The target was the SirB1 N-terminal domain-containing protein of Hemiselmis andersenii.

Target sequence: MQVVAAINRVMFDELGFKGNEGEYYDPRNSFVTEVLRRRMGIPITLALVYVCVAERLGLRVQGVNAPSHFLLRVRDTMGGGTGGDGHYFIDVFNKGKVMSLDGVQVLLTALGWAPFGRIQLPECPPRSLFARMLRNLTAVYQAAGQTSSFILCLSQLLEVVRATDGESVEHYEQQIDEYRWTSSARILNP

Starting nanobody, numbered sequentially along the chain: DVQLVESGGGLVQPGGSLRLSCAASGDTFSQNDFGWYRQAPGKQRELVATIDMDGYSFYADSVKGRFTISRDNAKNTVYLQMNSLRPEDTAVYYCNAAKKRSPYSFDAYWGQGTLVTVSS

Computed backbone of the complex, before any changes:
């Protein structure tokens, strides 16, 4: 808890990192170097920065997939967590706000995701977090009509997905083939 | 502003399958999250499934394992594949687009709906 409070103070209060509400879909929000320079990002890239800082301070922090959002979870800190369940959550887009599991469920319910049940919050390993960043970039480059950048991001995404155990690469390979076929000179039918 | 047109609704027997389509226009498709909602007669509109810009999907418990949401950014189209349909799936299905300013704040756009009837 003290380490989290210190990170939050320095990162969000002193250095002024914040969510980019003005231009949420700006591609610079998905480049960590631009996030560091501009002090603005989206949940995924702000989470990457936070995790890197936390790990250098000896705090293990893990990404968590949530509907329409992305959160961080702190676990396995020397035999104890917060609130008796051993875990607490950090919302990096909301200046590092610390929440219990119940607090997260209240938030997601208020946003309309699960008024009757508990929402699963699956872990997002660092490679998967990077994959989500690349997916955001592919969407941006596709919308901008930047074909070569789009294909490059898909190729990087394929490599990240291939390195992640248990995840299929087939649909990314299909996308790359389809996009190359439709956006360049036609390949003769086989 | 996003304009949404649903299609693919109809009458289907229990256990059958149906694929809904939502064609989007008027805004940058890839800068929106999308969802399917449904409303049965006399009931409140409820969430069925959503898909984020990065492809992350979320499903209501009542449809998990039976329904699949997907998006095709090249065709500006969102799909809902509905398998193992049940009479309680009978509803008007609405496509929704959400252009986010944050995880908590967004502008929402709705289609006119397409009727799905699951009956013998």
């Amino acid at each position: 808890m003290q380490v989290v409070a210190a990170i939050n103070r320095v990162m969000f209060d002193e250095l002024g990192f914040k969510g980019n509400e003005g231009e949420y879909y700006d591609p610079r929000n998905s480049f960590v170097t631009e996030v560091l320079r501009r002090r603005m990002g989206i949940p995924i890239t702000l989470a990457l920065v936070y995790v890197c800082v936390a790990e250098r301070l000896g705090l293990r922090v893990q990404g968590v997939n949530a509907p329409s959002h992305f959160l961080l979870r702190v676990r396995d800190t020397m035999g104890g967590g917060t609130g008796g369940d051993g875990h607490y959550f950090i919302d990096v887009f909301n200046k590092g706000k610390v929440m219990s599991l119940d607090g997260v469920q209240v938030l997601l319910t208020a946003l309309g995701w699960a008024p009757f049940g508990r929402i699963q919050l699956p872990e997002c390993p660092p490679r998967s977090l990077f994959a989500r960043m690349l997916r955001n970039l592919t969407a941006v480059y596709q919308a901008a009509g930047q074909t070569s950048s789009f294909i490059l991001c898909l190729s990087q995404l394929l490599e990240v997905v291939r390195a992640t155990d248990g995840e299929s690469v087939e649909h990314y390979e299909q996308q790359i083939d389809e996009y190359r076929w439709t956006s360049s000179a036609r390949i003769l039918n086989p | 502003d996003v304009q949404l047109v649903e299609s693919g609704g109809g009458l289907v027997q229990p256990g059958g399958s149906l694929r809904l389509s939502c064609a989007a226009s008027g805004d940058t498709f890839s800068q929106n999250d999308f969802g399917w909602y449904r409303q049965a007669p006399g009931k409140q509109r409820e969430l069925v499934a959503t898909i984020d810009m990065d492809g992350y999907s979320f499903y209501a418990d009542s449809v998990k394992g039976r329904f699949t949401i997907s998006r095709d950014n090249a065709k500006n189209t969102v799909y809902l594949q509905m398998n193992s349909l049940r009479p309680e799936d009978t509803a008007v299905y609405y496509c929704n687009a959400a252009k986010k300013r944050s995880p908590y704040s967004f502008d929402a756009y709705w289609g006119q709906g397409t009727l799905v009837t699951v009956s013998s």

All structures and effects on binding were computed predictions, not measurements.

## Variant 1

The mutations p.Ser30Asn/p.Tyr56Arg replaced a CDR1 serine hydrogen-bonded to the backbone of target Ala139 and a CDR2 tyrosine lying against target Asn65 and Arg132. The variant ranked worse, so the starting design remained the parent. Asn30 bonded to target Gln142 and Arg56 to the target's Asn65 backbone, but the pose shifted and binder Asp52 lost its salt bridge to target Arg132. A positive charge near that arginine may have been unfavorable.

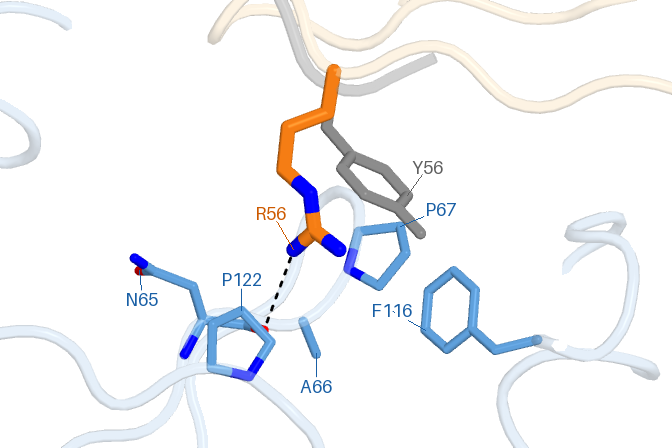
The p.Tyr56Arg site near target Asn65 and Pro67, with the old binder laid onto the new pose (old side chain gray, new orange, target blue). Each close-up shows one of several predicted models, with close polar atoms joined by dashes; the discussion ignores those that don't recur across predictions.

## Variant 2

In CDR2, p.Asp54Pro/p.Tyr56Leu changed the same tyrosine and an aspartate that formed a salt bridge with target Arg132 and touched Arg135 and Asn136. Predicted to bind more tightly, this became the parent. Both new residues kept the old packing partners, while binder Asp33 and Tyr37 gained hydrogen bonds to the target. Compact nonpolar side chains may have seated the loop better, outweighing the lost salt bridge.

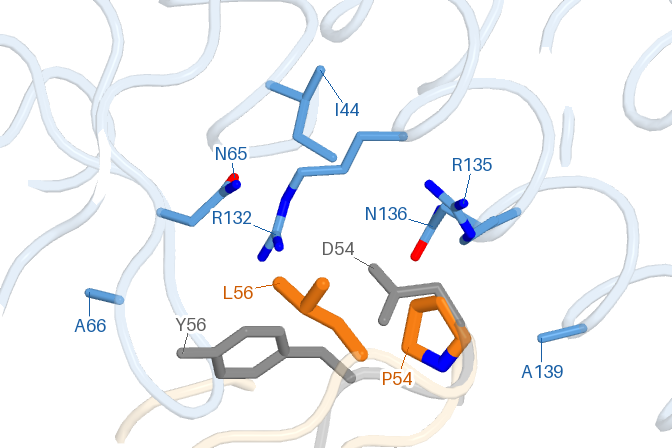
The p.Asp54Pro/p.Tyr56Leu sites with target Asn65, Arg132, Arg135 and Asn136.

## Variant 3

Next came p.Pro54Asp/p.Phe58Asn in CDR2. Pro54 had rested on target Arg135 and Asn136, and Phe58 on Asn65, Ala66, Pro67, Phe116 and Pro122. The variant ranked far worse. The salt bridge returned, but Asn58 reached only target Pro67 and Trp113, and the pose moved. A small polar amide probably covered this largely hydrophobic patch poorly.

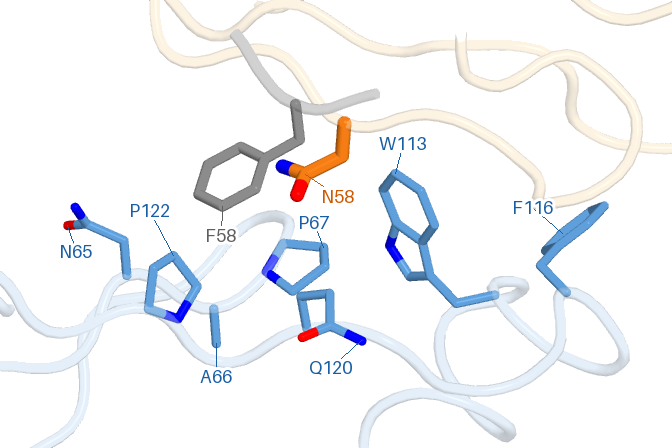
The p.Phe58Asn site with target Pro67, Trp113, Phe116 and Pro122.

## Variant 4

In CDR3, p.Pro103Asn/p.Phe106Val replaced a proline touching target Tyr24 and Phe93 and a phenylalanine touching target Leu111 and Gly112. Predicted binding was much weaker. Asn103 retained only target Phe93, and Val106 only Leu111. Lost nonpolar surface, or a looser loop without proline, could explain the drop.

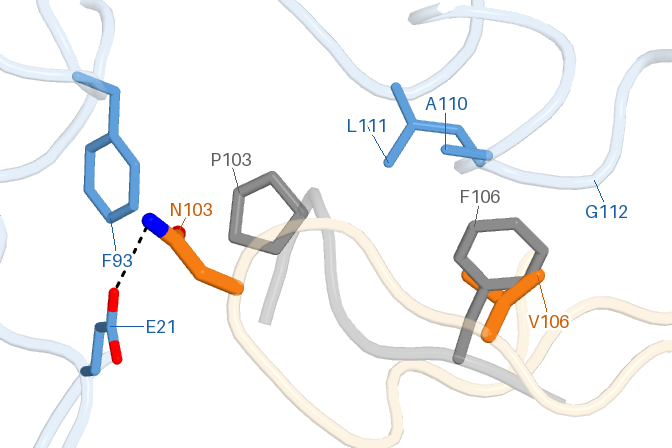
The p.Pro103Asn/p.Phe106Val sites near target Phe93, Leu111 and Gly112, with the old binder laid onto the new pose.

## Variant 5

The CDR3 pair p.Ala98Ile/p.Lys100Arg changed an alanine with no consistent contact and a lysine hydrogen-bonded to target Tyr25 and Leu111. It ranked better and was carried forward. Ile98 reached target Gly112 and Trp113, apparently filling unused space. Arg100 kept both bonds and added one to target Ser68, as suits a guanidinium group with several donors. Either mutation could have supplied the gain.

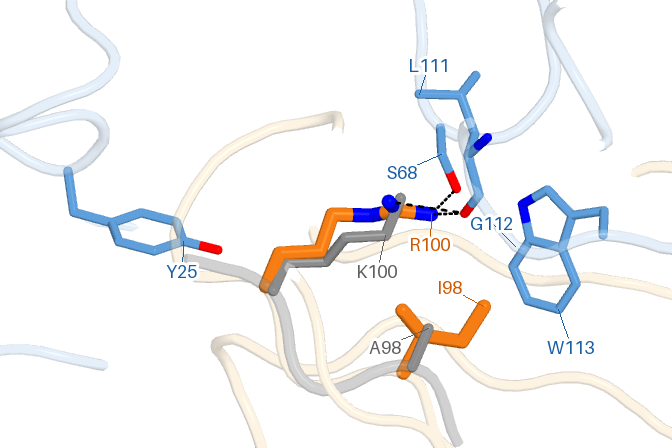
The p.Ala98Ile/p.Lys100Arg sites with target Tyr25, Ser68, Leu111 and Trp113.

## Variant 6

Before p.Asp52Tyr/p.Tyr104Arg, CDR2 Asp52 formed a salt bridge with target Arg132, while CDR3 Tyr104 bonded to target Asp91 and lay on Leu107, Ala110 and Leu111. The variant was predicted to bind far more weakly. In a shifted pose, Tyr52 touched target Asn65 and Arg132, and Arg104 left the helix to pair with target Glu21. That salt bridge probably could not replace the lost hydrophobic packing and the original charge pair.

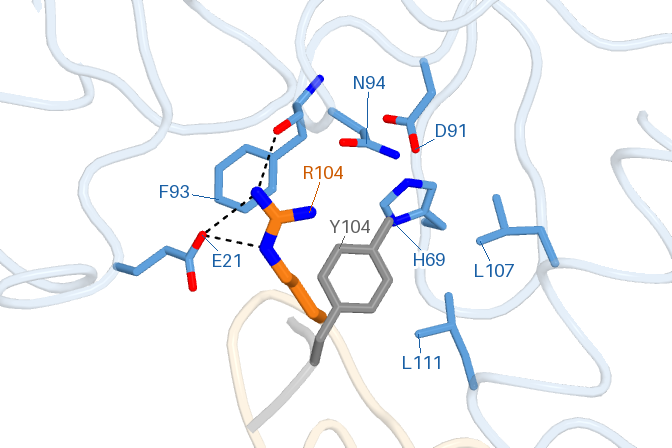
The p.Tyr104Arg site with target Glu21, Asp91, Leu107 and Leu111.

## Variant 7

With p.Gly35Tyr/p.Pro54Val, a CDR1 glycine that grazed target Trp113 changed along with the proline on target Arg135 and Asn136. The result ranked far below the parent. Tyr35 only brushed target Pro67, Val54 kept only Arg135, and binder Tyr37 lost its hold on target Ala114. The pose shifted, perhaps because a ring did not fit where glycine had been.

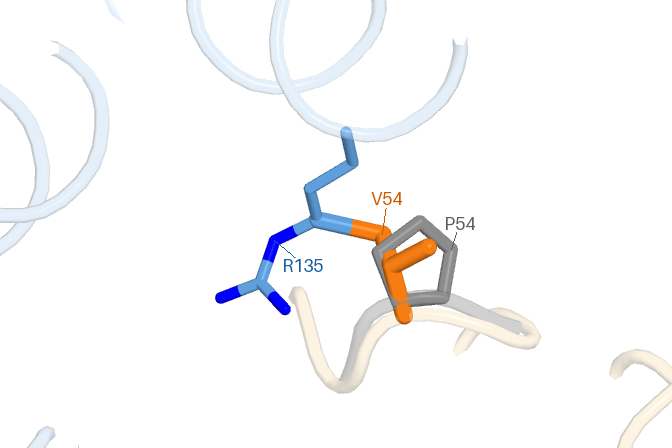
The p.Pro54Val site beside target Arg135, with the old binder laid onto the new pose.

## Variant 8

The mutations p.Arg100Gln/p.Ser102Asp altered CDR3, where Arg100 bonded to target Tyr25, Ser68 and Leu111, and Ser102 touched target Glu21 and Tyr24. Predicted affinity fell sharply. Gln100 lacked the bond to target Ser68, and Asp102 touched only target Glu21. Repulsion between those two carboxylates may have compounded the lost bond.

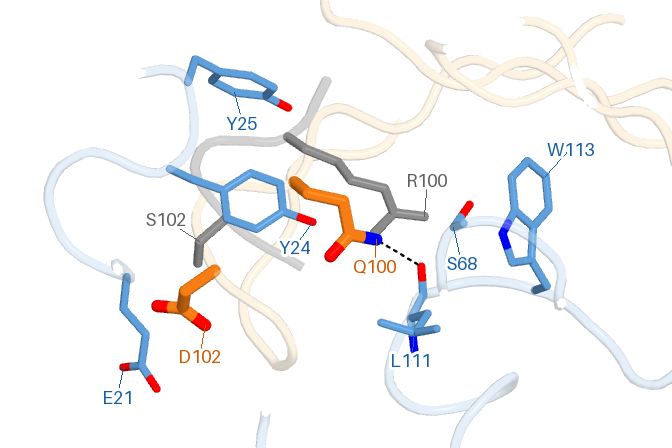
The p.Arg100Gln/p.Ser102Asp sites with target Glu21, Tyr24, Tyr25 and Ser68.

## Variant 9

In p.Pro54Tyr/p.Arg100Leu, the proline against target Arg135 and Asn136 and the hydrogen-bonding arginine were replaced together. This variant ranked much worse. Tyr54 added contact with target Ala139 and Leu100 with Tyr24, but leucine's side chain could not bond to target Ser68 or Leu111. As in variant 8, the result suggested a need for arginine's donors, though neither variant isolated position 100.

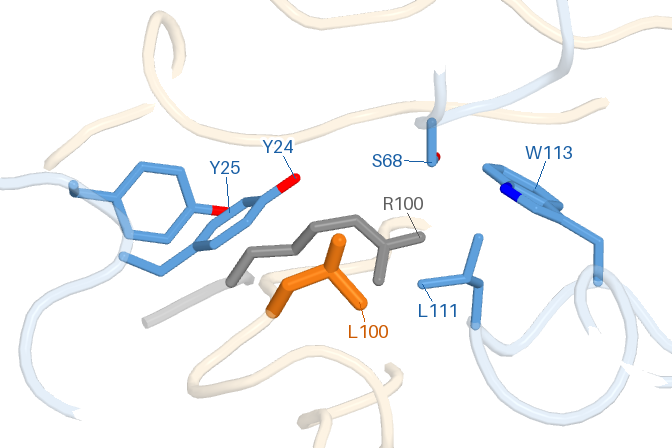
The p.Arg100Leu site with target Tyr24, Tyr25, Ser68 and Leu111.

## Variant 10

The CDR2 pair p.Leu56Ile/p.Phe58Leu changed a leucine touching target Asn65 and the phenylalanine covering the patch around target Pro67, Phe116 and Pro122. Tighter predicted binding made it the new parent. Ile56 touched target Asn65 and Arg132, and Leu58 met Ala66, Pro67, Leu121 and Pro122. Binder Tyr59 and framework Asp61 gained backbone-to-backbone hydrogen bonds with target Gln120 and Arg118, respectively. The smaller leucine may have let the two backbones approach.

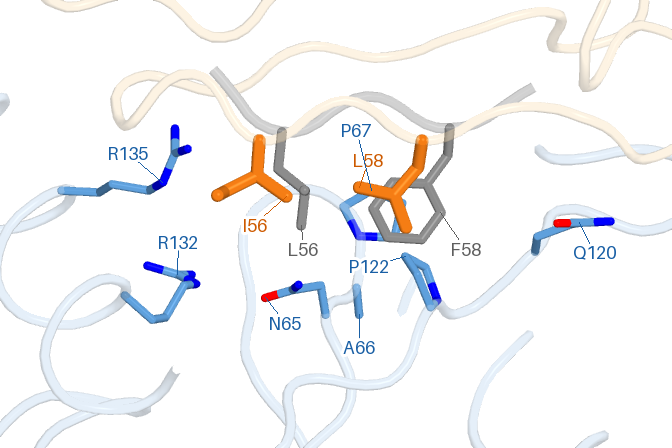
The p.Leu56Ile/p.Phe58Leu sites with target Asn65, Pro67, Pro122 and Arg132.

## Variant 11

Here p.Gln31Leu/p.Leu58Phe replaced a CDR1 glutamine touching target Ala143 and the leucine lying between target Pro67 and Pro122. The ranking was essentially unchanged, and the parent was kept. Leu31 spread over target Tyr25, Ala139, Val140 and Ala143, and Phe58 regained Phe116, but binder Tyr59 lost its backbone bond. Gains and losses may have cancelled.

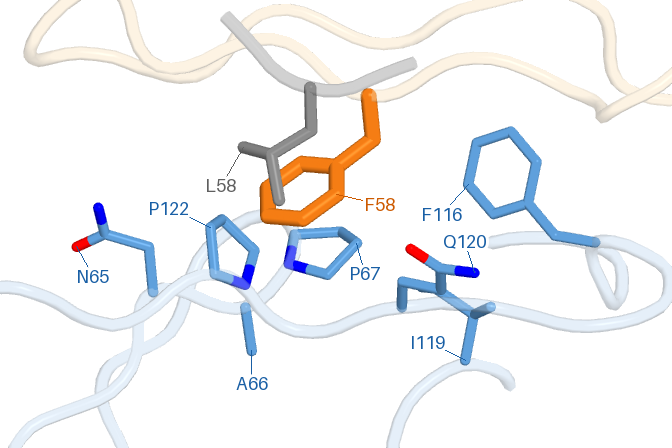
The p.Leu58Phe site with target Pro67, Phe116, Ile119 and Pro122.

## Variant 12

The mutations p.Leu58Arg/p.Tyr59Trp involved that same leucine and its neighbor, whose backbone paired with target Gln120. The variant was predicted to bind more weakly. Trp59 preserved the pairing and added packing. Arg58 bonded to the target's Asn65 backbone but no longer touched Ala66 or Leu121. Placing a charge on this nonpolar patch was the likelier cost.

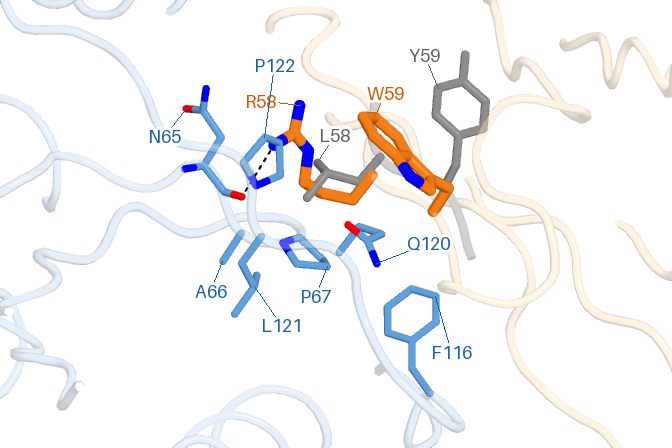
The p.Leu58Arg/p.Tyr59Trp sites with target Asn65, Pro67, Gln120 and Pro122.

## Variant 13

In CDR1, p.Ser30Asp/p.Gln31Leu changed residues touching target Gln142 and Ala143, respectively. It ranked worse than the parent. Neither new residue held a lasting contact. Since Leu31 had packed broadly in variant 11, its fit seemed to depend on context, and Asp30 may have drawn the loop toward solvent.

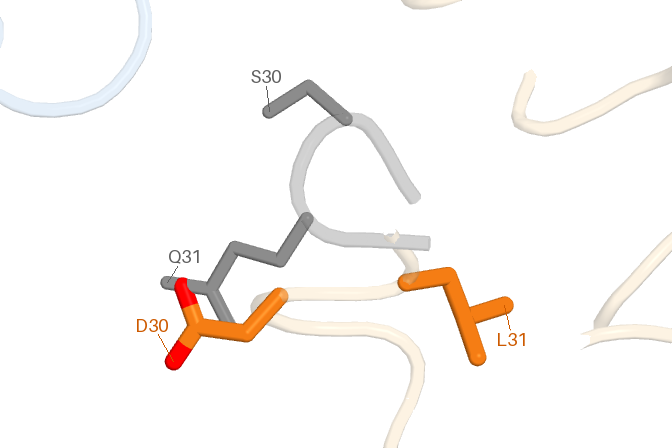
The p.Ser30Asp/p.Gln31Leu sites, with the old binder laid onto the new pose and no target residue close enough to draw.

## Variant 14

The pair p.Asp33Ser/p.Pro103Asn replaced a CDR1 aspartate that bonded to target Ser68 and touched Trp113, and the proline on target Tyr24 and Phe93. Much weaker binding was predicted. Ser33 kept both contacts, while Asn103 traded target Tyr24 for a hydrogen bond to Glu21, and binder Tyr59 lost its backbone pairing. Together with variant 4, this suggested that proline's shape mattered, although it was never changed alone.

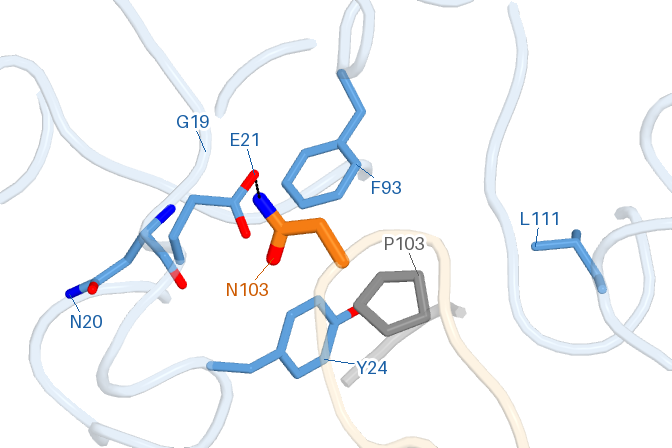
The p.Pro103Asn site with target Glu21, Tyr24 and Phe93.

## Variant 15

In CDR2, p.Asp52Leu/p.Ile56Lys replaced an aspartate now only skimming target Ser68 and Arg132, and the isoleucine against target Asn65 and Arg132. The variant ranked far worse. It could not be placed reliably on the target, so contacts offered no explanation. Removing a negative charge and adding a positive one near target Arg132 may have caused repulsion.

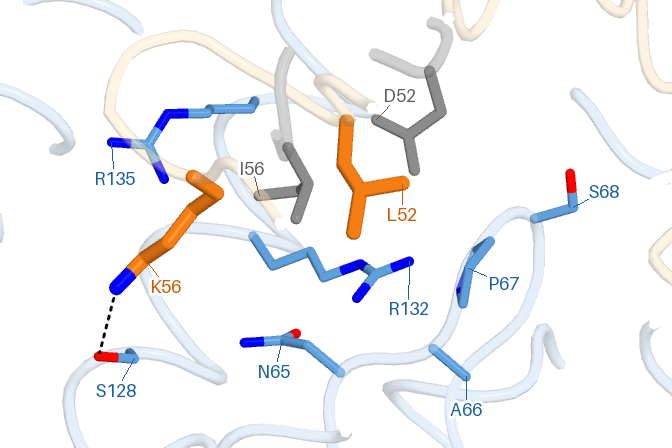
The p.Asp52Leu/p.Ile56Lys sites with target Asn65, Ser68 and Arg132.

## The resulting design

Variant 10 was the best overall, ranking far better than the start, with a confidently predicted interface. It carried p.Asp54Pro/p.Tyr56Ile/p.Phe58Leu/p.Ala98Ile/p.Lys100Arg.

Final sequence: DVQLVESGGGLVQPGGSLRLSCAASGDTFSQNDFGWYRQAPGKQRELVATIDMPGISLYADSVKGRFTISRDNAKNTVYLQMNSLRPEDTAVYYCNAIKRRSPYSFDAYWGQGTLVTVSS

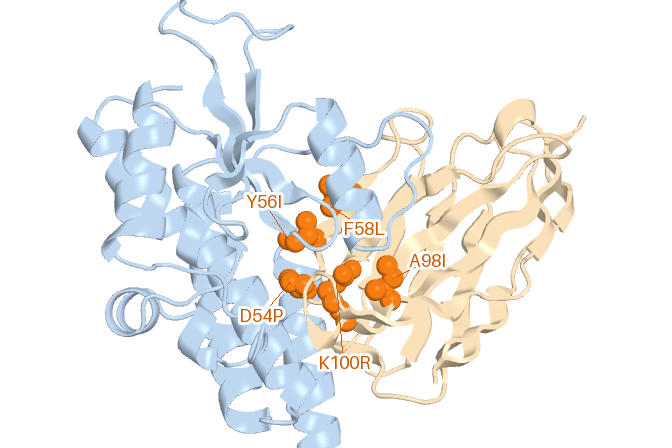
The whole final complex, with the target pale blue, the binder pale orange and side chains differing from the start as orange spheres.

## What the predictions favored

Because mutations came in pairs, each preference was an inference. In CDR2, the predictions favored compact nonpolar residues: Pro54 on target Arg135 and Asn136, Ile56 on target Asn65 and Arg132, and Leu58 on the Pro67 and Pro122 patch, where phenylalanine was also tolerated. Binder positions 59 and 61 added backbone pairing with target Gln120 and Arg118.

In CDR3, they favored Ile98 against target Trp113, Arg100 donating hydrogen bonds to target Ser68 and Leu111, Pro103 against the target's Tyr24 and Phe93 rings, and aromatic residues at binder 104 and 106 around target Leu111.

Changes to avoid were positive charge at binder 56, polar or charged side chains at 58, acids at 30 or 102, bulk at 35, and loss of binder Asp52, Arg100 or either interface proline. New salt bridges did not rescue variants that gave up hydrophobic packing.